The target was the RCK C-terminal domain of YbjL, a putative transport protein from Escherichia coli.

Target sequence: RGLDTDANRKVYLPVIRAYRVGPELVAWTDGKNLRELGIYRQTGCYIERIRRNGILANPDGDAVLQMGDEIALVGYPDAHARLDPSFRN

Starting antibody Fv, with heavy (HC) and light (LC) chains each numbered sequentially: VH: QVQLVQSGAEVKKPGASVKVSCKGSGYTFTDALIHWVRQAPGQRLEWIGEILPARGHTYYNQKFKGRVTLTVDISASTAYMELSSLRSEDTAVYYCARFVFPGGGGGGYDVWGQGTLVTVSS VL: DVVMTQSPLSLPVTPGEPASISCRSSQSLLNFLGLQLLNWYLQKPGQSPQLLIYGASNRFSGVPDRFSGSGSGTDFTLKISRVEAEDVGVYYCMQLYGTPLTFGQGTKVEIK

A model of the two together, with the target as the first chain:
């Protein structure tokens, strides 16, 4: 029984956090788009919004993350905790 | 109790399409990915694709791109896989599976549907 | 595509004895979060697959502690410290690093 226990559900509510795309994430992407990377599968978070140089970018599967992008991720708190070292601003 | 219940077996002729349903219960349907995986007789498991029900985002194995469509009906807690232009090589058991993060070590398929046999024969 | 290669493909065992299954990937499965994106599944006869190990070494809830996973990068191992009759079936490793997600050929474990 994965995340679907009553206790786990009550502790784990999804939240939205903003992250800045740093060099380690960009290197890992190797130019691949979001569809190829499977960001949700890799992180447990899905991208709600991408902002690039102050302008909203389409967060569809064709998007390619770039250095300095700000991304809003929706996910459970433990998923966000895994991300913090990887998205250092 | 978390369950994924799939539609029943199908027999199809080459060139036809099939649409398999996967109804989830016992959890909030939008909280997890649904993946589709097939297994031809005596063969290894083969990933077809995934769908994020919360956003409707899909990612496909390129082997099936152009022939497979994954969709969801959130109000019915049901995922669908449609495969078109069927060939005899598509004869397989088709599974849906819920993808979750059981802990800090990554994700996996914690619950699988019972499988749907699709037989393609002339 | 990441190619997953299991050995052996057939593993007859005597109950009570240990078993070891190897899985090798054609590239590293280590992602940017430091996770080894390698899972192990068991498909018992006539059943859907079930998750045993995720992230190379994490035992899924309800999986007996006689199952353990290890390895990193490209080389991974599933061990059963003492095989029981209920452990028969086909064991698959699966990589989740890149699309398409791919499985090994399977290792059929049977009682001899």
């Amino acid at each position: 029984r994965g995340l679907d226990t009553d206790a786990n559900r009550k502790v784990y509510l999804p939240v939205i956090r903003a992250y800045r795309v740093g060099p380690e994430l960009v290197a890992w992407t190797d130019g691949k788009n979001l569809r190829e990377l499977g960001i949700y599968r890799q992180t447990g978070c899905y991208i709600e919004r991408i902002r690039r140089n102050g302008i909203l970018a389409n967060p569809d599967g064709d998007a390619v993350l770039q250095m300095g992008d700000e991304i809003a991720l929706v996910g459970y708190p433990d998923a966000h905790a895994r991300l913090d070292p990887s998205f250092r601003n | 109790q978390v369950q994924l219940v799939q539609s029943g077996a199908e027999v199809k002729k080459p060139g036809a399409s099939v649409k398999v349903s996967c109804k989830g219960s016992g959890y909030t349907f939008t909280d997890a990915l649904i993946h589709w995986v097939r297994q031809a007789p005596g063969q290894r498991l083969e990933w077809i694709g995934e769908i994020l029900p919360a956003r409707g985002h899909t990612y496909y194995n390129q082997k099936f791109k152009g022939r497979v469509t994954l969709t969801v009906d959130i109000s019915a807690s049901t995922a669908y896989m449609e495969l078109s232009s069927l060939r005899s090589e598509d004869t397989a058991v088709y599974y849906c599976a819920r993808f979750v993060f059981p802990g800090g070590g990554g994700g996996g398929y914690d619950v699988w549907g019972q499988g749907t046999l699709v037989t393609v024969s002339s | 595509d990441v190619v997953m290669t299991q050995s052996p493909l057939s593993l007859p065992v005597t109950p009570g004895e240990p078993a070891s299954i190897s899985c090798r990937s054609s590239q590293s499965l280590l992602n940017f979060l430091g996770l080894q994106l390698l899972n192990w599944y068991l498909q018992k006869p006539g059943q859907s697959p079930q998750l045993l190990i995720y992230g190379a070494s994490n035992r899924f809830s309800g999986v007996p502690d006689r199952f353990s996973g290890s390895g990193s990068g490209t080389d991974f191992t599933l061990k059963i410290s003492r095989v029981e009759a209920e452990d028969v079936g086909v064991y698959y490793c699966m990589q989740l690093y890149g699309t398409p997600l791919t499985f090994g050929q399977g290792t059929k474990v049977e009682i001899k």

All structures and outcomes here were computed, and none was confirmed by experiment.

## Candidate 1: HC 33 and 57, LC 96

Glutamine in place of HC Leu33, tyrosine in place of HC His57 and proline in place of LC Leu96 gave a better predicted binder, which became the running best. In CDR-H2, histidine had only grazed target Pro59, whereas tyrosine packed against it and hydrogen-bonded to the target backbone at Ile47 and Pro59. HC Gln33 kept contact with target Tyr40 but lost Arg41, while LC Pro96 retained a backbone hydrogen bond to that arginine. The pose also shifted, so no single mutation could take the credit.

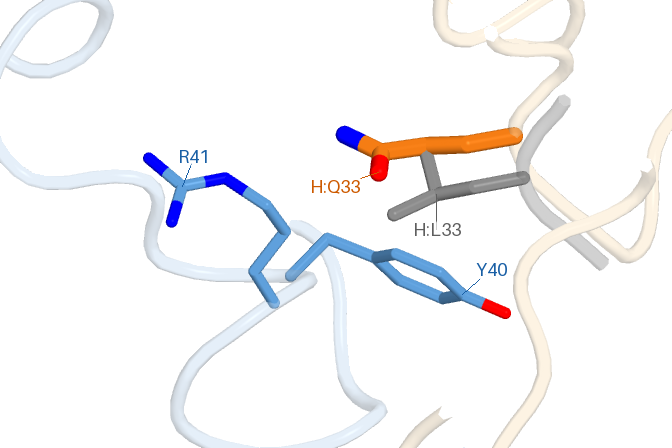
Glutamine in place of HC Leu33 near target Tyr40 and Arg41, with the old side chain gray, the new one orange and target residues blue. In every panel, a dashed line is a polar contact in that particular model; the description keeps to bonds found in a majority of the models.

## Candidate 2: HC 58, LC 97

Alanine in place of HC Thr58 and phenylalanine in place of LC Tyr97 were predicted to be tolerated, leaving the running best unchanged. HC 58 only brushed target Arg35 either way. LC 97 bonded to target Gln42 through its own backbone, which probably made the tyrosine hydroxyl dispensable.

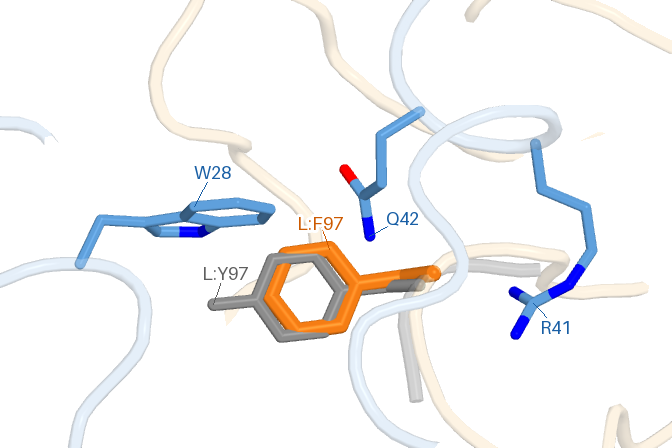
Phenylalanine in place of LC Tyr97, with target Trp28, Arg41 and Gln42.

## Candidate 3: HC 33, LC 32 and 33

Asparagine in place of HC Gln33, serine in place of LC Phe32 and histidine in place of LC Leu33 were predicted to diminish binding sharply. No reliable pose emerged. Previously, the glutamine had rested on target Tyr40, and the CDR-L1 pair had covered target Leu25, Trp28, Thr43, Leu83 and Ser86. Polar replacements plausibly suited that largely hydrophobic patch poorly.

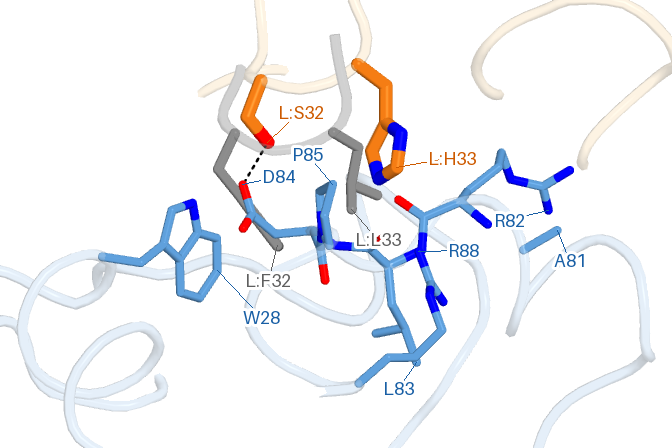
Serine in place of LC Phe32 and histidine in place of LC Leu33, near target Trp28 and Leu83.

## Candidate 4: HC 55, LC 33 and 37

With glycine in place of both HC Arg55 and LC Leu33, and isoleucine in place of LC Leu37, the Fv was a far poorer predicted binder and its placement was uncertain. The arginine had lain against target Tyr46 and formed a salt bridge with Glu48, while the leucines had met target Gln42, Thr43 and Leu83. Glycine supplies neither charge nor bulk, a likely part of the cost.

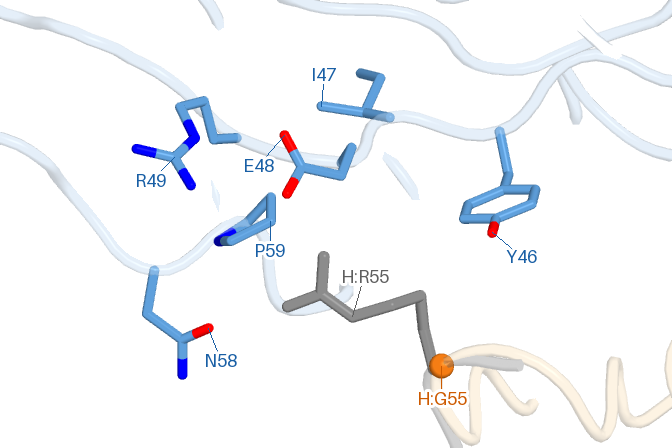
Glycine in place of HC Arg55, near target Tyr46, Ile47 and Glu48.

## Candidate 5: HC 32, 98 and 101

Glutamate in place of HC Ala32, glutamine in place of HC Arg98 and serine in place of HC Phe101 left predicted binding about level and were not kept. Serine gave up the ring's broad contact with target Asp4, Arg41, Thr43, Gly44 and Arg82, engaging Tyr40 instead. HC Glu32 gained a salt bridge to target Arg9 and a hydrogen bond to Tyr40. Removing HC Arg98 cost a salt bridge to target Asp6 but took a like charge away from Arg9. Gains and losses may have cancelled.

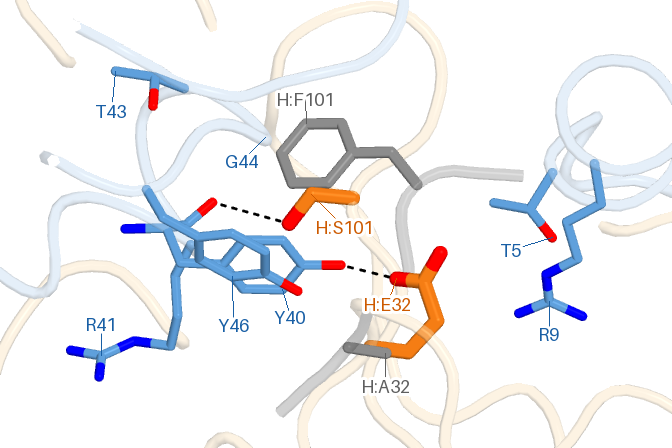
Serine in place of HC Phe101 and glutamate in place of HC Ala32, near target Arg9, Tyr40 and Arg41.

## Candidate 6: HC 32 and 59

Glycine in place of HC Ala32 and histidine in place of HC Tyr59 were predicted to be advantageous, and both joined the running best. Their own contacts changed little, with glycine skimming target Tyr40 and histidine lying against Arg35 as tyrosine had. However, HC Asp31 gained a salt bridge to target Arg9 and packing against Tyr76. Glycine may have let CDR-H1 settle differently, outweighing bonds lost elsewhere to target Asp6 and Arg41.

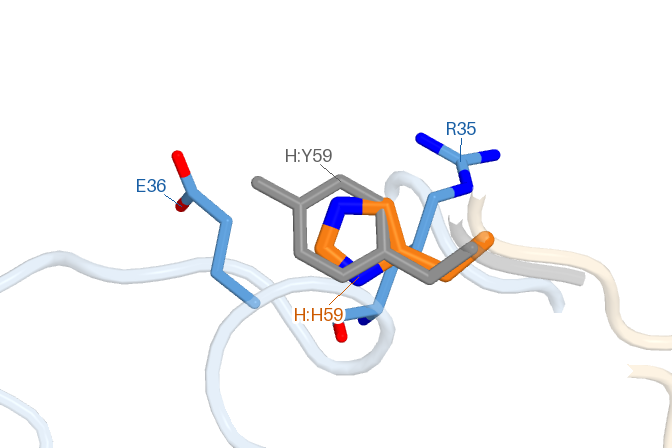
Histidine in place of HC Tyr59, with target Arg35 and Glu36.

## Candidate 7: LC 101

On its own, proline in place of LC Leu101 was predicted to boost binding, and it was carried forward. Both side chains touched target Arg41, but now LC Pro96 also packed against that arginine and the LC Gly98 backbone hydrogen-bonded to it. LC Phe32 additionally reached target Leu83. Proline restricts the backbone and may have shaped CDR-L3 more closely around the arginine.

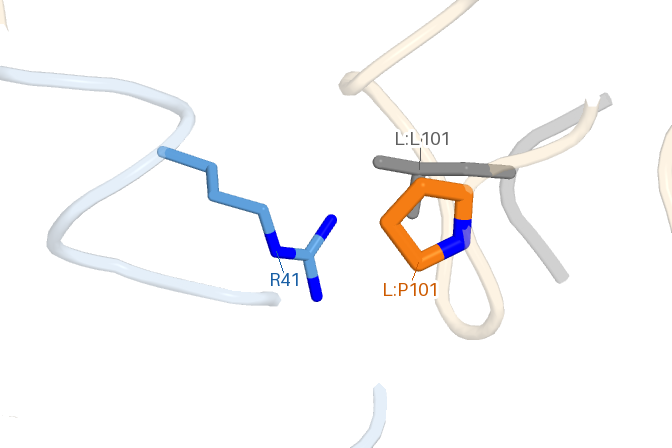
Proline in place of LC Leu101, beside target Arg41.

## Candidate 8: HC 31 and 52, LC 31

Glutamate in place of HC Asp31, valine in place of HC Leu52 and serine in place of LC Asn31 were predicted to be severely damaging. Glutamate kept a hydrogen bond to target Tyr76 but lost the Arg9 salt bridge, and serine lost the asparagine's hydrogen bonds to target Gln42. Valine still met target Tyr46. Although the mutations were conservative, these polar contacts seemed to depend on side-chain length.

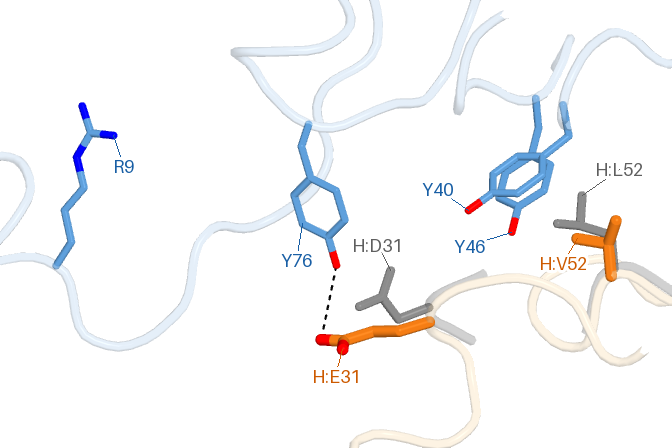
Glutamate in place of HC Asp31 and valine in place of HC Leu52, near target Arg9, Tyr46 and Tyr76.

## Candidate 9: HC 50, 102 and 110

Aspartate in place of HC Glu50, with leucine in place of both HC Pro102 and HC Asp110, made a much poorer predicted binder with no dependable pose. The glutamate had formed a salt bridge with target Arg41, while the other two had little or no target contact. Aspartate may have been too short, though altered CDR-H3 shape could also have contributed.

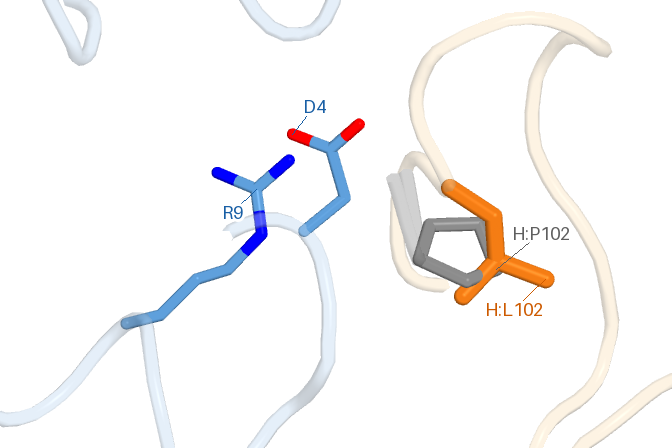
Leucine in place of HC Pro102, with target Asp4 and Arg9.

## Candidate 10: HC 52 and 101, LC 98

This candidate put lysine in place of HC Leu52, isoleucine in place of HC Phe101 and tyrosine in place of LC Gly98, and predicted binding fell steeply. The complex could not be modelled with confidence. Leucine had contacted target Tyr46, phenylalanine had spanned target Arg41 to Gly44, and the glycine backbone had bonded to Arg41. A bulky tyrosine might have crowded that arginine, but the causes could not be separated.

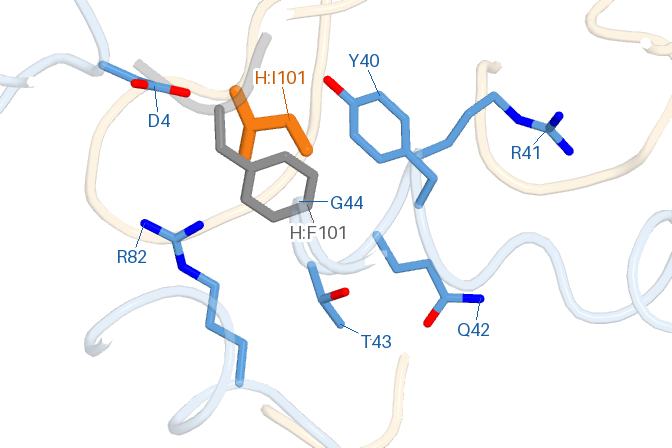
Isoleucine in place of HC Phe101, near target Tyr40 through Gly44.

## Candidate 11: HC 50

Threonine in place of HC Glu50 was predicted to diminish binding greatly, and no trustworthy pose remained. Short and neutral, threonine could not replace the salt bridge to target Arg41. This lone mutation isolated the position, suggesting that the charge pair anchored the interface.

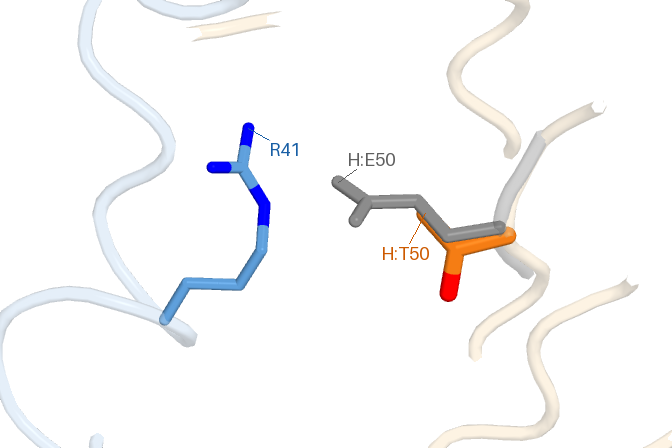
Threonine in place of HC Glu50, laid onto the earlier design's pose beside target Arg41.

## Candidate 12: HC 57, LC 61

Arginine in place of HC Tyr57 and asparagine in place of LC Ser61 were predicted to be neutral, so the running best stood. Arginine preserved the hydrogen bond to the backbone of target Ile47, implying that a donor with enough reach could substitute for the ring. LC 61 made no lasting target contact in either form.

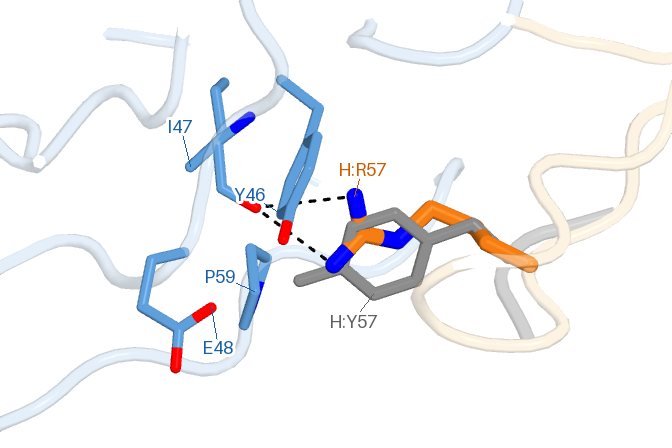
Arginine in place of HC Tyr57, near target Ile47 and Pro59.

## Candidate 13: HC 102

Histidine in place of HC Pro102 was predicted to be tolerated but was not retained. It packed against target Thr5, which proline had scarcely reached. Extra contact at this CDR-H3 position apparently added little.

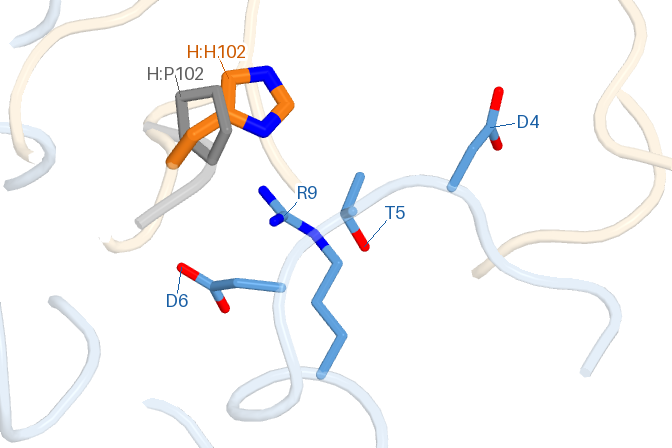
Histidine in place of HC Pro102, near target Asp4, Thr5 and Asp6.

## Candidate 14: HC 59 and 108, LC 36

Tyrosine in place of HC His59, leucine in place of HC Gly108 and asparagine in place of LC Gln36 made no clear difference to predicted binding, and none was kept. Either ring at HC 59 lay against target Arg35, and the other sites lacked stable contacts. This hinted that candidate 6 owed more to its glycine than its histidine.

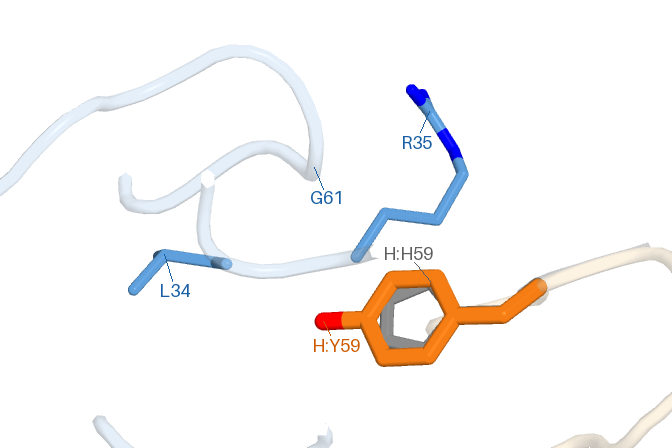
Tyrosine in place of HC His59, near target Leu34 and Arg35.

## Candidate 15: HC 33 and 110

Leucine in place of HC Gln33 and phenylalanine in place of HC Asp110 were together predicted to be highly damaging. HC 33 still touched target Tyr40, and HC 110 still had no persistent contact. HC Tyr57 lost its bond to the target Ile47 backbone, but the contacts hardly explained so large a drop.

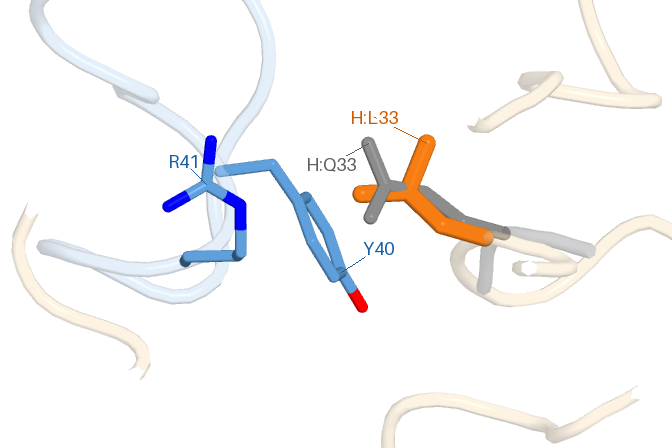
Leucine in place of HC Gln33, with target Tyr40 and Arg41.

## Candidate 16: LC 96

Restoring leucine in place of LC Pro96 produced a poorer predicted binder than the running best. The backbone hydrogen bond to target Arg41 survived, but the packing against it disappeared, as did that of HC Asp31 against target Tyr76. This reversion supported a contribution from the proline itself, perhaps through its fit against the arginine.

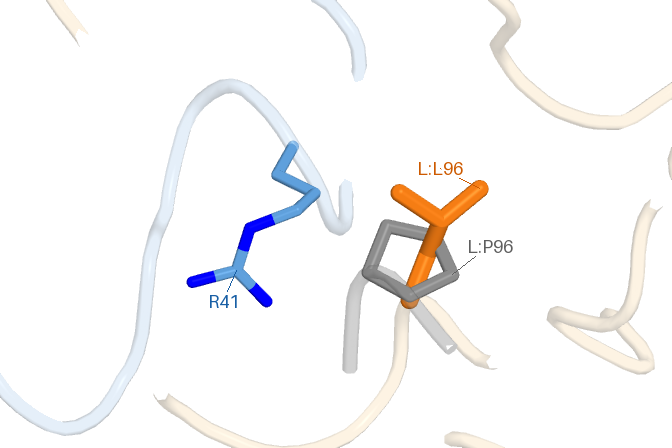
Leucine in place of LC Pro96, beside target Arg41.

## Candidate 17: HC 99 and 101, LC 60

Glutamate in place of HC Phe99, with histidine in place of both HC Phe101 and LC Phe60, was predicted to diminish binding substantially. The pose shifted, and glutamate only skirted target Tyr40 and Arg41, where the ring had packed. HC His101 kept only target Gly44, while LC 60 stayed uninvolved. Lost aromatic cover was the likely cost, and another acid near target Arg41 did not compensate.

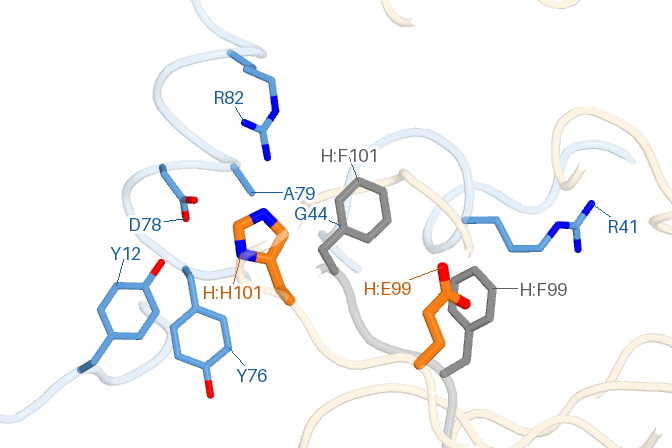
Glutamate in place of HC Phe99 and histidine in place of HC Phe101, near target Arg41 and Gly44.

## What the predictions favored

Candidate 7 was the overall best and a far better predicted binder than the start. It carried HC Gly32, Gln33, Tyr57 and His59, with LC Pro96 and Pro101.

Final sequence: VH: QVQLVQSGAEVKKPGASVKVSCKGSGYTFTDGQIHWVRQAPGQRLEWIGEILPARGYTHYNQKFKGRVTLTVDISASTAYMELSSLRSEDTAVYYCARFVFPGGGGGGYDVWGQGTLVTVSS VL: DVVMTQSPLSLPVTPGEPASISCRSSQSLLNFLGLQLLNWYLQKPGQSPQLLIYGASNRFSGVPDRFSGSGSGTDFTLKISRVEAEDVGVYYCMQPYGTPPTFGQGTKVEIK

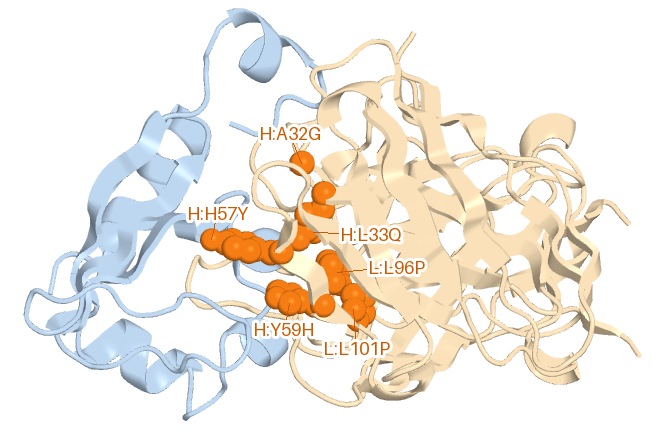
The final complex, with the target pale blue, the binder pale orange and side chains differing from the start as orange spheres.

The predictions chiefly favored enclosing target Arg41, with glutamate at HC 50, prolines at LC 96 and 101, and probably aromatic packing from HC 99 and 101. Grouped mutations gave less direct support for hydrophobic LC 32 and 33 over target Trp28 and Leu83, HC Asp31 against target Arg9, LC Asn31 against target Gln42, and HC Arg55 against target Glu48.

HC 57 accepted either long hydrogen-bond donor, and HC 59 either ring. The predictions argued against removing the HC 50 charge, resizing the well-matched polar side chains, or making the hydrophobic contacts polar, although serine at HC 101 was tolerated when new contacts accompanied it.